# Reading a nanobody interface on a barrier-to-autointegration factor-like protein

## The starting design and how it sits

What is the target? It is a barrier-to-autointegration factor-like protein from the nasuta subgroup, and the binder is a nanobody. Structures and outcomes here all come from computation on modelled interfaces; no experiment has tested them.

Target sequence: MNRDYPSTSQKQRDFMEPMGDKLVTRLPGIGETLGDRMTNAGYQKASQVLGQYLAVDQNRQEFGHFMKDTCNANTKQSSDCYNGLKEWTREFL

Starting nanobody sequence: QVQLQESGGGLVQAGGSLRLSCAASGNTASTNYYGWYRQAPGKEREFVAAIVFGRMLYYADSVKGRFTISRDNAKNTVYLQMNSLKPEDTAVYYCASHLKRYWGQGTQVTVSS

Backbone model:
Amino acid sequence: MNRDYPSTSQKQRDFMEPMGDKLVTRLPGIGETLGDRMTNAGYQKASQVLGQYLAVDQNRQEFGHFMKDTCNANTKQSSDCYNGLKEWTREFL
Amino acid sequence: QVQLQESGGGLVQAGGSLRLSCAASGNTASTNYYGWYRQAPGKEREFVAAIVFGRMLYYADSVKGRFTISRDNAKNTVYLQMNSLKPEDTAVYYCASHLKRYWGQGTQVTVSS
Repeated sequence: MNRDYPSTSQKQRDFMEPMGDKLVTRLPGIGETLGDRMTNAGYQKASQVLGQYLAVDQNRQEFGHFMKDTCNANTKQSSDCYNGLKEWTREFL
Repeated sequence: QVQLQESGGGLVQAGGSLRLSCAASGNTASTNYYGWYRQAPGKEREFVAAIVFGRMLYYADSVKGRFTISRDNAKNTVYLQMNSLKPEDTAVYYCASHLKRYWGQGTQVTVSS
């Protein structure tokens, strides 16, 4: 399986492109360990995590609970992912 | 700016179906998100479904398998097909675009038991 692990700054810049079929590990804050857990829980693609962000009506606390429950993300990982999705949706949606 | 107008609401018996329409007009060329939301009396507005870039479809857990969102690009119209309706689906349904920046006036859906 081809995994792309750019730096956090590179992830933020690259993530601002249209999402397409990008894997969940392309999201800020989600590396190999969290990505494996997300995939095992049914969230293989970044677009599926975007779906959850939309489903909780972009609520930061509820999204953080989702990240903790699903892949055991810490506060920084959850915040990085949330902020990446917020900026992506502001730019592209 | 984008203007949204919902239609297709009404009274339906439980187990029945309705199709809602959201007609979009104005500067729609760059609109990449259409969402359906609903608000029952005394409750907060909640997410129902979204279509992103005309092809990525998202649903709230409570409606998965029963509701289908779709878009007719030629008509600038988004649809919400609602099957197997339940009394708890009773609400005013709103169409939104640019996430939640623009809203329609809403259409009432009432599901009787």

Both chains are numbered sequentially from their first residue.

How does the starting design sit? It covers a largely apolar surface built around the target's Leu54, Trp88 and Leu93. From CDR1, Tyr33 rests on the target's Leu54 and Leu93, while the side chain of Asn32 hydrogen-bonds to the backbone of Phe92 and touches Leu93. Framework Phe47 covers Leu54 and Ala55. In CDR2, Val52 meets Leu93, Phe53 meets Trp88 and Leu93, and Tyr58 lies over Leu50, Gly51 and Leu54 while hydrogen-bonding to the backbone of Ser47. In CDR3, Leu99 contacts Thr89 and Leu93, and Lys100 forms a salt bridge with Asp57.

## The CDR3 leucine and the CDR2 face

What does Leu99Ser do in CDR3?

Result: This candidate ranks far lower, and the starting design remains the best design so far. Leu99 contacts the target's Thr89 and Leu93, but with Ser99 the model no longer places the binder reliably. A likely reason is that a small, polar serine offers little to apolar Leu93.

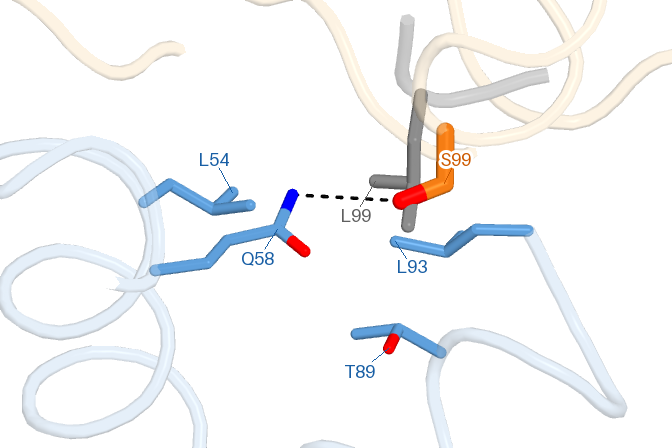
Close-up of Leu99Ser, with the old side chain in gray, the new one in orange and the target's Leu54, Gln58, Thr89 and Leu93 in blue. Dashes in these pictures mark polar contacts in a single prediction; the discussion ignores those that don't recur across predictions.

What if Asn32Asp in CDR1, Phe53Leu and Tyr58Asn in CDR2, and Leu99Val in CDR3 are combined?

Result: The set is predicted to be strongly deleterious and is not kept. All four positions touch the target in the best design so far, and none has a dependable placement afterwards. Asn58 is smaller than the tyrosine that covers the target's Leu50, Gly51 and Leu54, which may contribute, but the set cannot show which substitution does the harm.

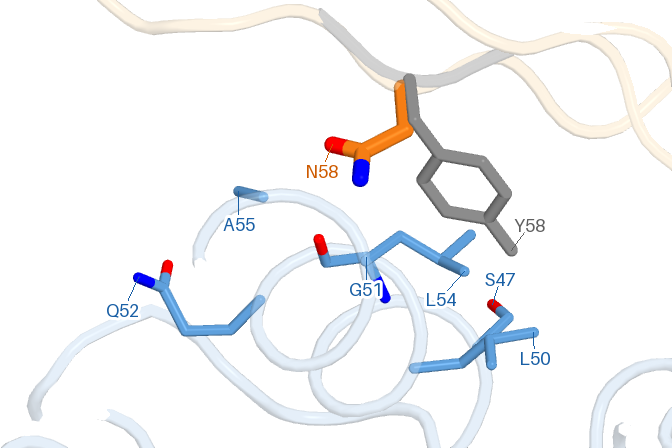
Close-up of Tyr58Asn, laid onto the earlier design's pose, with the target's Ser47, Leu50, Gly51, Gln52, Leu54 and Ala55.

Can Asn32Phe in CDR1 pair with Tyr58Thr in CDR2?

Result: The pair is predicted to be neutral, so the best design so far stays unchanged. Phe32 gives up the hydrogen bond to the backbone of the target's Phe92 and only grazes Phe92 and Leu93. Thr58 trades the bond at Ser47 for one to the backbone of Gly51, still touching Gly51 and Leu54 but not Leu50. Elsewhere, Phe47 gains contact with Asp57 and Phe53 with Pro18. These gains and losses may roughly cancel.

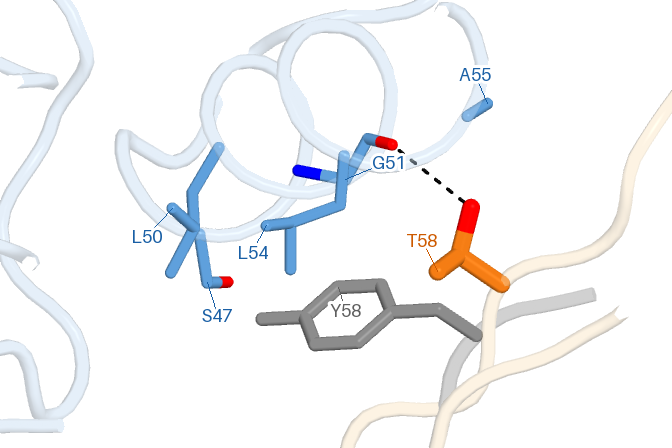
Close-up of Tyr58Thr, with the target's Ser47, Leu50, Gly51, Leu54 and Ala55.

How does Val52Tyr, a single substitution in CDR2, fare?

Result: It underperforms the best design so far in silico by a wide margin and is dropped. Val52 is a compact, apolar contact for the target's Leu93; with Tyr52, no trustworthy pose emerges. The much larger side chain may not fit in the space valine occupies.

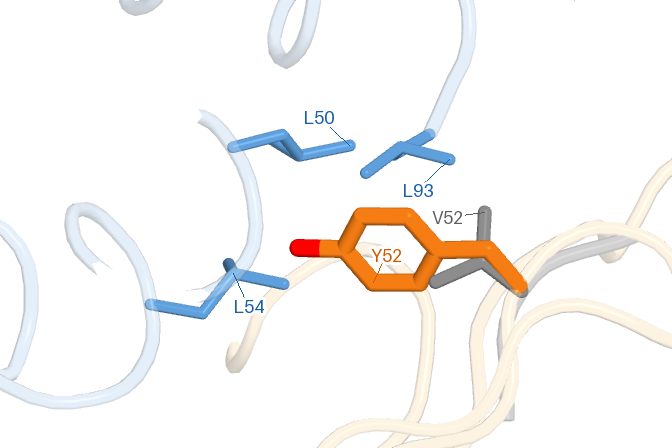
Close-up of Val52Tyr, laid onto the earlier design's pose, with the target's Leu50, Leu54 and Leu93.

What follows from Phe53Asn and Tyr58His in CDR2 together with His98Asn and Leu99Trp in CDR3?

Result: Predicted affinity is far lower, and the best design so far does not change. The model loses its confident placement, so new contacts cannot be read. Before the change, Phe53 covers the target's Trp88 and Leu93, and His98 just reaches Leu93. Replacing Phe53 with polar asparagine plausibly weakens the apolar contact, though the other three substitutions could matter as much.

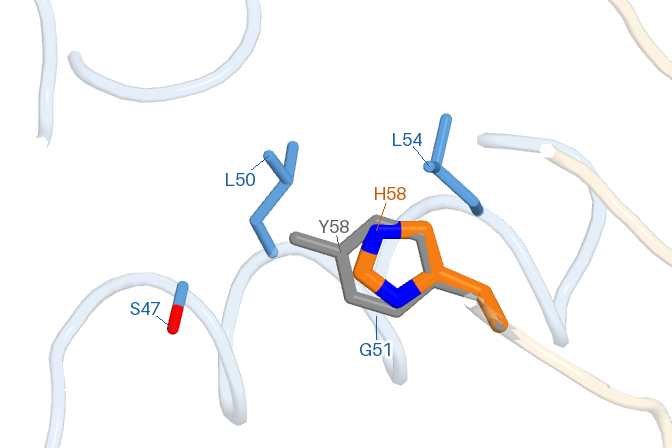
Close-up of Tyr58His, laid onto the earlier design's pose, with the target's Ser47, Leu50, Gly51 and Leu54.

## Around the target's Trp88, Leu93 and Asp57

Do Phe53Met in CDR2 and Lys100Arg in CDR3 work together?

Result: This candidate ranks about level with the best design so far, which is retained. Met53 keeps the target's Trp88 but exchanges Leu93 for Phe92. Arg100 keeps the salt bridge with Asp57, though not the closer packing of Lys100. Both replacements preserve the basic character of their position, apolar at 53 and positive at 100, which may be why little shifts.

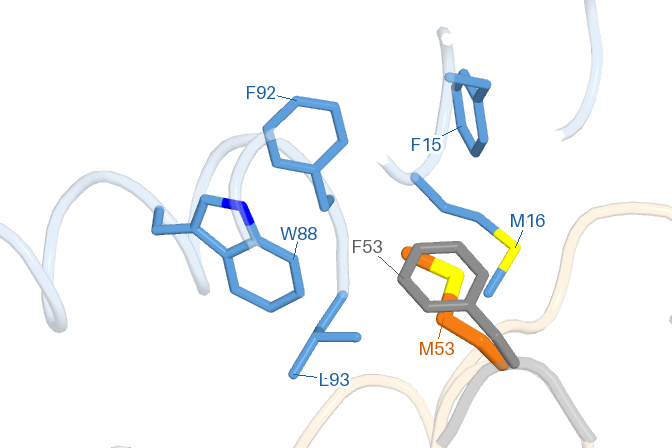
Close-up of Phe53Met, with the target's Phe15, Met16, Trp88, Phe92 and Leu93.

What do Tyr33Phe in CDR1, Val52Thr and Tyr58Phe in CDR2, and His98Gln in CDR3 do as a group?

Result: The group ranks lower and is set aside. Most contacts survive: Phe33 still touches the target's Leu54 and Leu93, Thr52 still touches Leu93, and Gln98 grazes it as His98 does. The visible loss is at Phe58, which covers Leu50, Gly51 and Leu54 but cannot make the hydrogen bond to the backbone of Ser47. That loss may contribute, but the group does not isolate it.

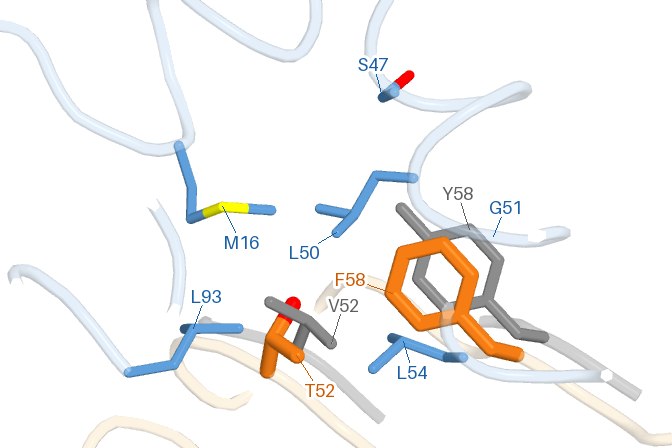
Close-up of Tyr58Phe and Val52Thr, with the target's Met16, Ser47, Leu50, Gly51, Leu54 and Leu93.

What about Phe53Trp in CDR2 with His98Ile, Leu99His and Lys100Asn in CDR3?

Result: The combination is predicted to be highly deleterious, and the best design so far stands. No dependable pose remains for any of the four. Asn100 lacks the positive charge that lets Lys100 pair with the target's Asp57, a plausible part of the cost, although the other substitutions are not separated from it.

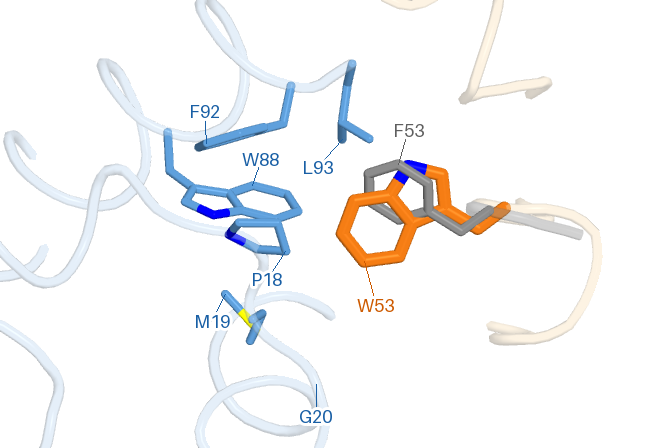
Close-up of Phe53Trp, with the target's Pro18, Met19, Gly20, Trp88, Phe92 and Leu93.

Does anything change with Thr31Ile and Tyr33Phe in CDR1 plus Val52Ile and Tyr58His in CDR2?

Result: Hardly; the candidate performs on a par with the best design so far and does not replace it. Position 31 has no steady target contact before or after. Phe33 and Ile52 keep their predecessors' contacts. His58 retains the target's Gly51 and Leu54 but loses Leu50 and the hydrogen bond at Ser47. Since the ranking holds, something in the set may offset that loss.

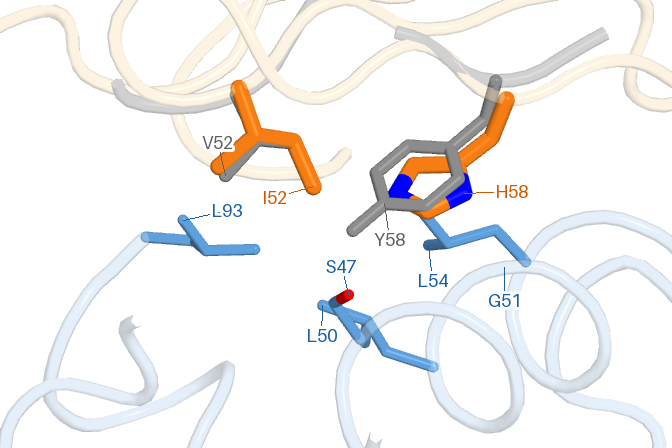
Close-up of Tyr58His and Val52Ile, with the target's Ser47, Leu50, Gly51, Leu54 and Leu93.

## CDR1 position 33 and CDR2 position 58

What does Tyr33Phe do alone?

Result: It outperforms its parent in silico and becomes the best design so far. The listed contacts are identical: both side chains lie against the target's Leu54 and Leu93. The substitution removes only a hydroxyl, so the gain may reflect a better match between a fully apolar ring and two leucines.

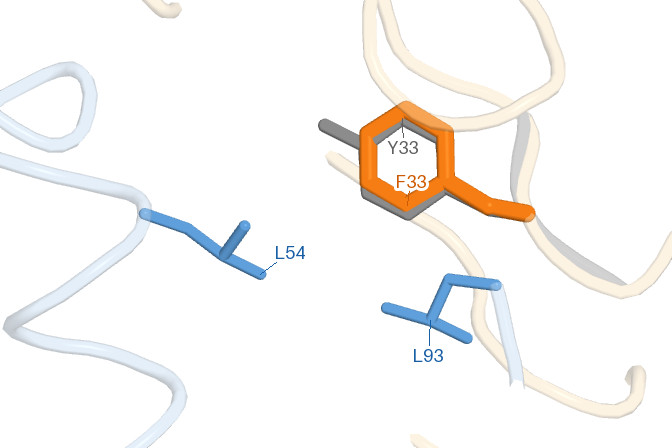
Close-up of Tyr33Phe, with the old binder laid onto the new pose and the target's Leu54 and Leu93.

With Phe33 in place, what does Tyr58Leu do?

Result: It is predicted to be neutral and is not carried forward. Leu58 still meets the target's Gly51 and Leu54 but loses Leu50 and the hydrogen bond to the backbone of Ser47. Phe33 and Phe47 also lose Leu54, while Phe47 gains Asp57. These contacts suggest a loss that the ranking does not show, and they do not explain why.

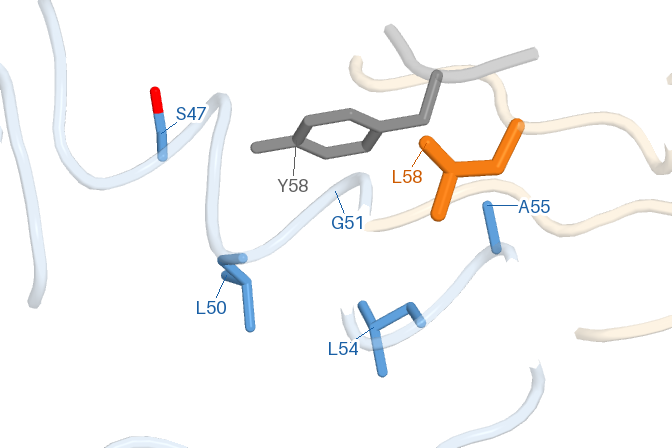
Close-up of Tyr58Leu, with the target's Ser47, Leu50, Gly51, Leu54 and Ala55.

What if Tyr58Thr in CDR2 joins Lys100Arg in CDR3?

Result: Predicted affinity is higher, and this pair becomes the best design so far. Thr58 hydrogen-bonds to the backbone of the target's Gly51 and touches Gly51 and Leu54. Met56 now covers Leu50, which Tyr58 previously did, and Phe47 adds Asp57. Arg100 preserves the salt bridge with Asp57. The smaller threonine may leave room for these neighbours, but the pair does not show which substitution helps.

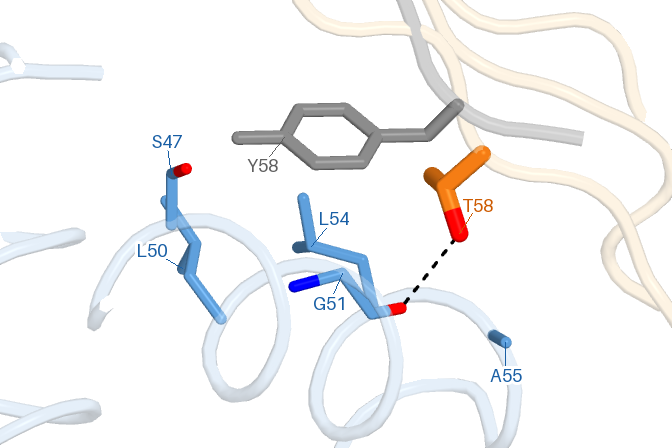
Close-up of Tyr58Thr, with the target's Ser47, Leu50, Gly51, Leu54 and Ala55.

## The CDR2 tip and its neighbours

How do Phe53Tyr and Tyr59His, both in CDR2, perform together?

Result: They rank lower, leaving the best design so far as it is. Tyr53 gains a hydrogen bond to the backbone of the target's Phe92 and keeps Leu93 but loses Trp88. His59 grazes Ala55 just as Tyr59 does. The lost aromatic contact with Trp88 may outweigh the new bond, though His59 could also play a part.

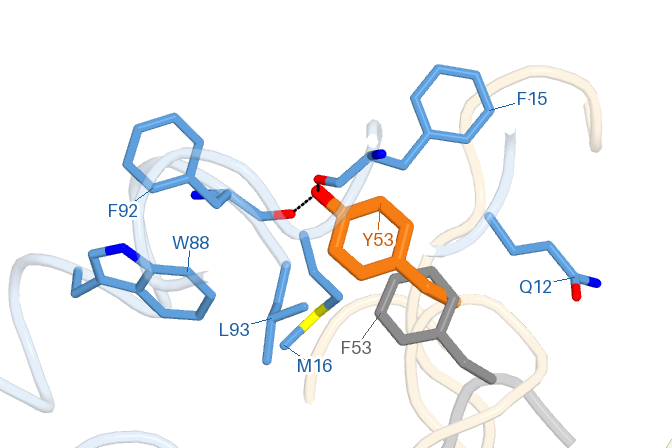
Close-up of Phe53Tyr, with the target's Gln12, Phe15, Met16, Trp88, Phe92 and Leu93.

What happens when Val52Ile, Thr58Tyr and Tyr59Trp in CDR2 meet Leu99Pro in CDR3?

Result: The set is predicted to be deleterious and is rejected. Tyr58 recovers the target's Leu50 and the bond at Ser47, but Met56 loses Leu50. Pro99 exchanges Thr89 for Leu54, Trp59 loses its slight touch on Ala55, and Ile52 still meets Leu93. Asn32 and His98 gain contacts at Leu93, and Phe47 swaps packing on Asp57 for a backbone hydrogen bond to it. Contacts are gained as well as lost, so they do not explain the lower rank.

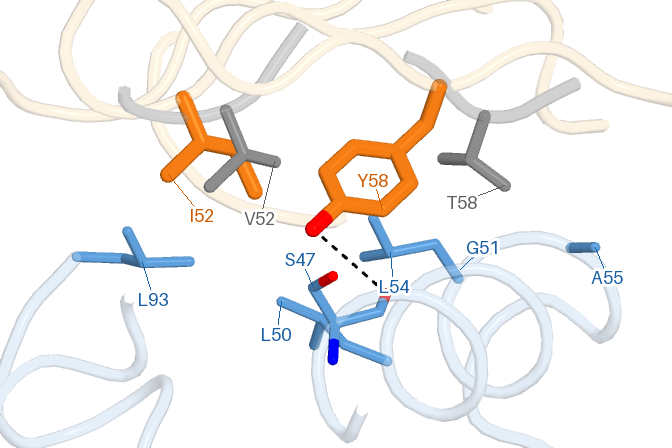
Close-up of Thr58Tyr and Val52Ile, with the target's Ser47, Leu50, Gly51, Leu54, Ala55 and Leu93.

Can Ser30Asp in CDR1, Phe53Tyr and Arg55Glu in CDR2, and Leu99Val in CDR3 coexist?

Result: They do, and the candidate ranks higher, becoming the best design so far. Tyr53 keeps the target's Trp88 and adds a hydrogen bond to the backbone of Phe92, while giving up Leu93. Val99 still meets Leu93 but not Thr89. Asp30 has no steady contact, and Glu55 loses only a faint touch on Gly20. Tyr53's combination of aromatic contact and polar bond is a plausible contributor, but credit belongs to the set.

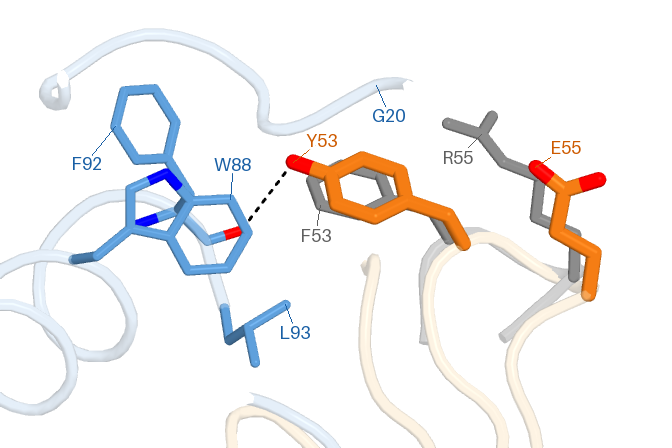
Close-up of Phe53Tyr and Arg55Glu, with the target's Gly20, Trp88, Phe92 and Leu93.

What do Asn32Leu and Phe33Arg do in CDR1?

Result: Predicted affinity is much lower, and the pair is discarded. Asn32 hydrogen-bonds to the backbone of the target's Phe92, and Phe33 covers Leu54 and Leu93; neither replacement has a reliable pose. Leu32 cannot make that side-chain bond, and Arg33 brings charge to an apolar contact. Either could be responsible.

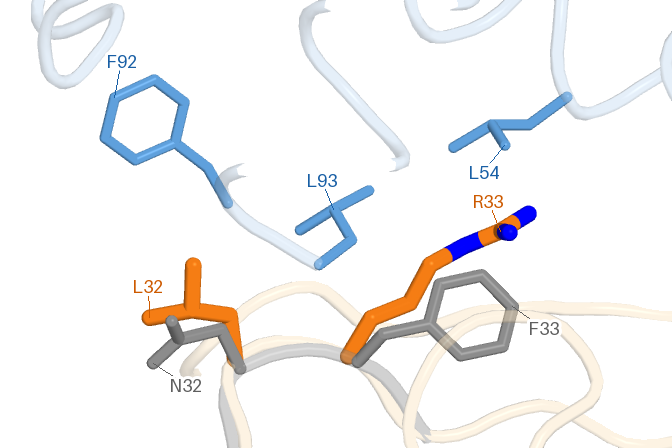
Close-up of Asn32Leu and Phe33Arg, laid onto the earlier design's pose, with the target's Leu54, Phe92 and Leu93.

## The complete interface

Which design finishes best? It is the one carrying Ser30Asp, Tyr33Phe, Phe53Tyr, Arg55Glu, Tyr58Thr, Leu99Val and Lys100Arg, and it ranks far higher than the starting design. Its modelled interface is confident, but whether it truly binds is unknown.

Final nanobody sequence: QVQLQESGGGLVQAGGSLRLSCAASGNTADTNFYGWYRQAPGKEREFVAAIVYGEMLTYADSVKGRFTISRDNAKNTVYLQMNSLKPEDTAVYYCASHVRRYWGQGTQVTVSS

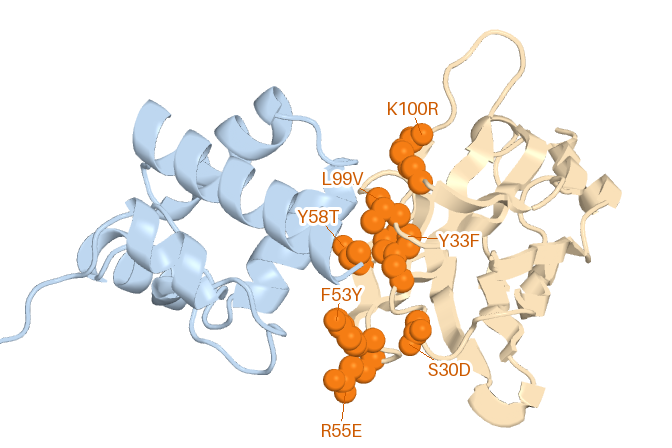
The whole final complex, with the target in pale blue, the binder in pale orange and the side chains that differ from the start as orange spheres.

## What this target wants from a binder

Which positions carry the interface, and what do they need? The predictions favor an apolar aromatic at 33, against the target's Leu54 and Leu93; Phe33 is the clearest lesson because it is tested alone. They also favor a compact, apolar residue at 52, where Tyr alone fares far worse. Position 99 appears to need an apolar side chain for Leu93: Ser alone fares far worse, while Val appears in both a failed set and the final design.

Where does polarity help? Asn32, bonding to the backbone of Phe92, is present in every design that becomes the best. A positive charge at 100 suits Asp57, with Arg or Lys both workable. At 58, Thr can bond to the backbone of Gly51 and leave Leu50 to Met56, though its benefit appears only alongside Lys100Arg. Tyr53 can join Trp88 to the backbone of Phe92, but its record is mixed and depends on its companions.

What is best avoided? The predictions advise against bulk at 52 and a small polar residue at 99. They also caution, less firmly because the substitutions came in sets, against charge at 33 and loss of the positive charge at 100. Finally, a longer list of contacts does not guarantee a better predicted rank.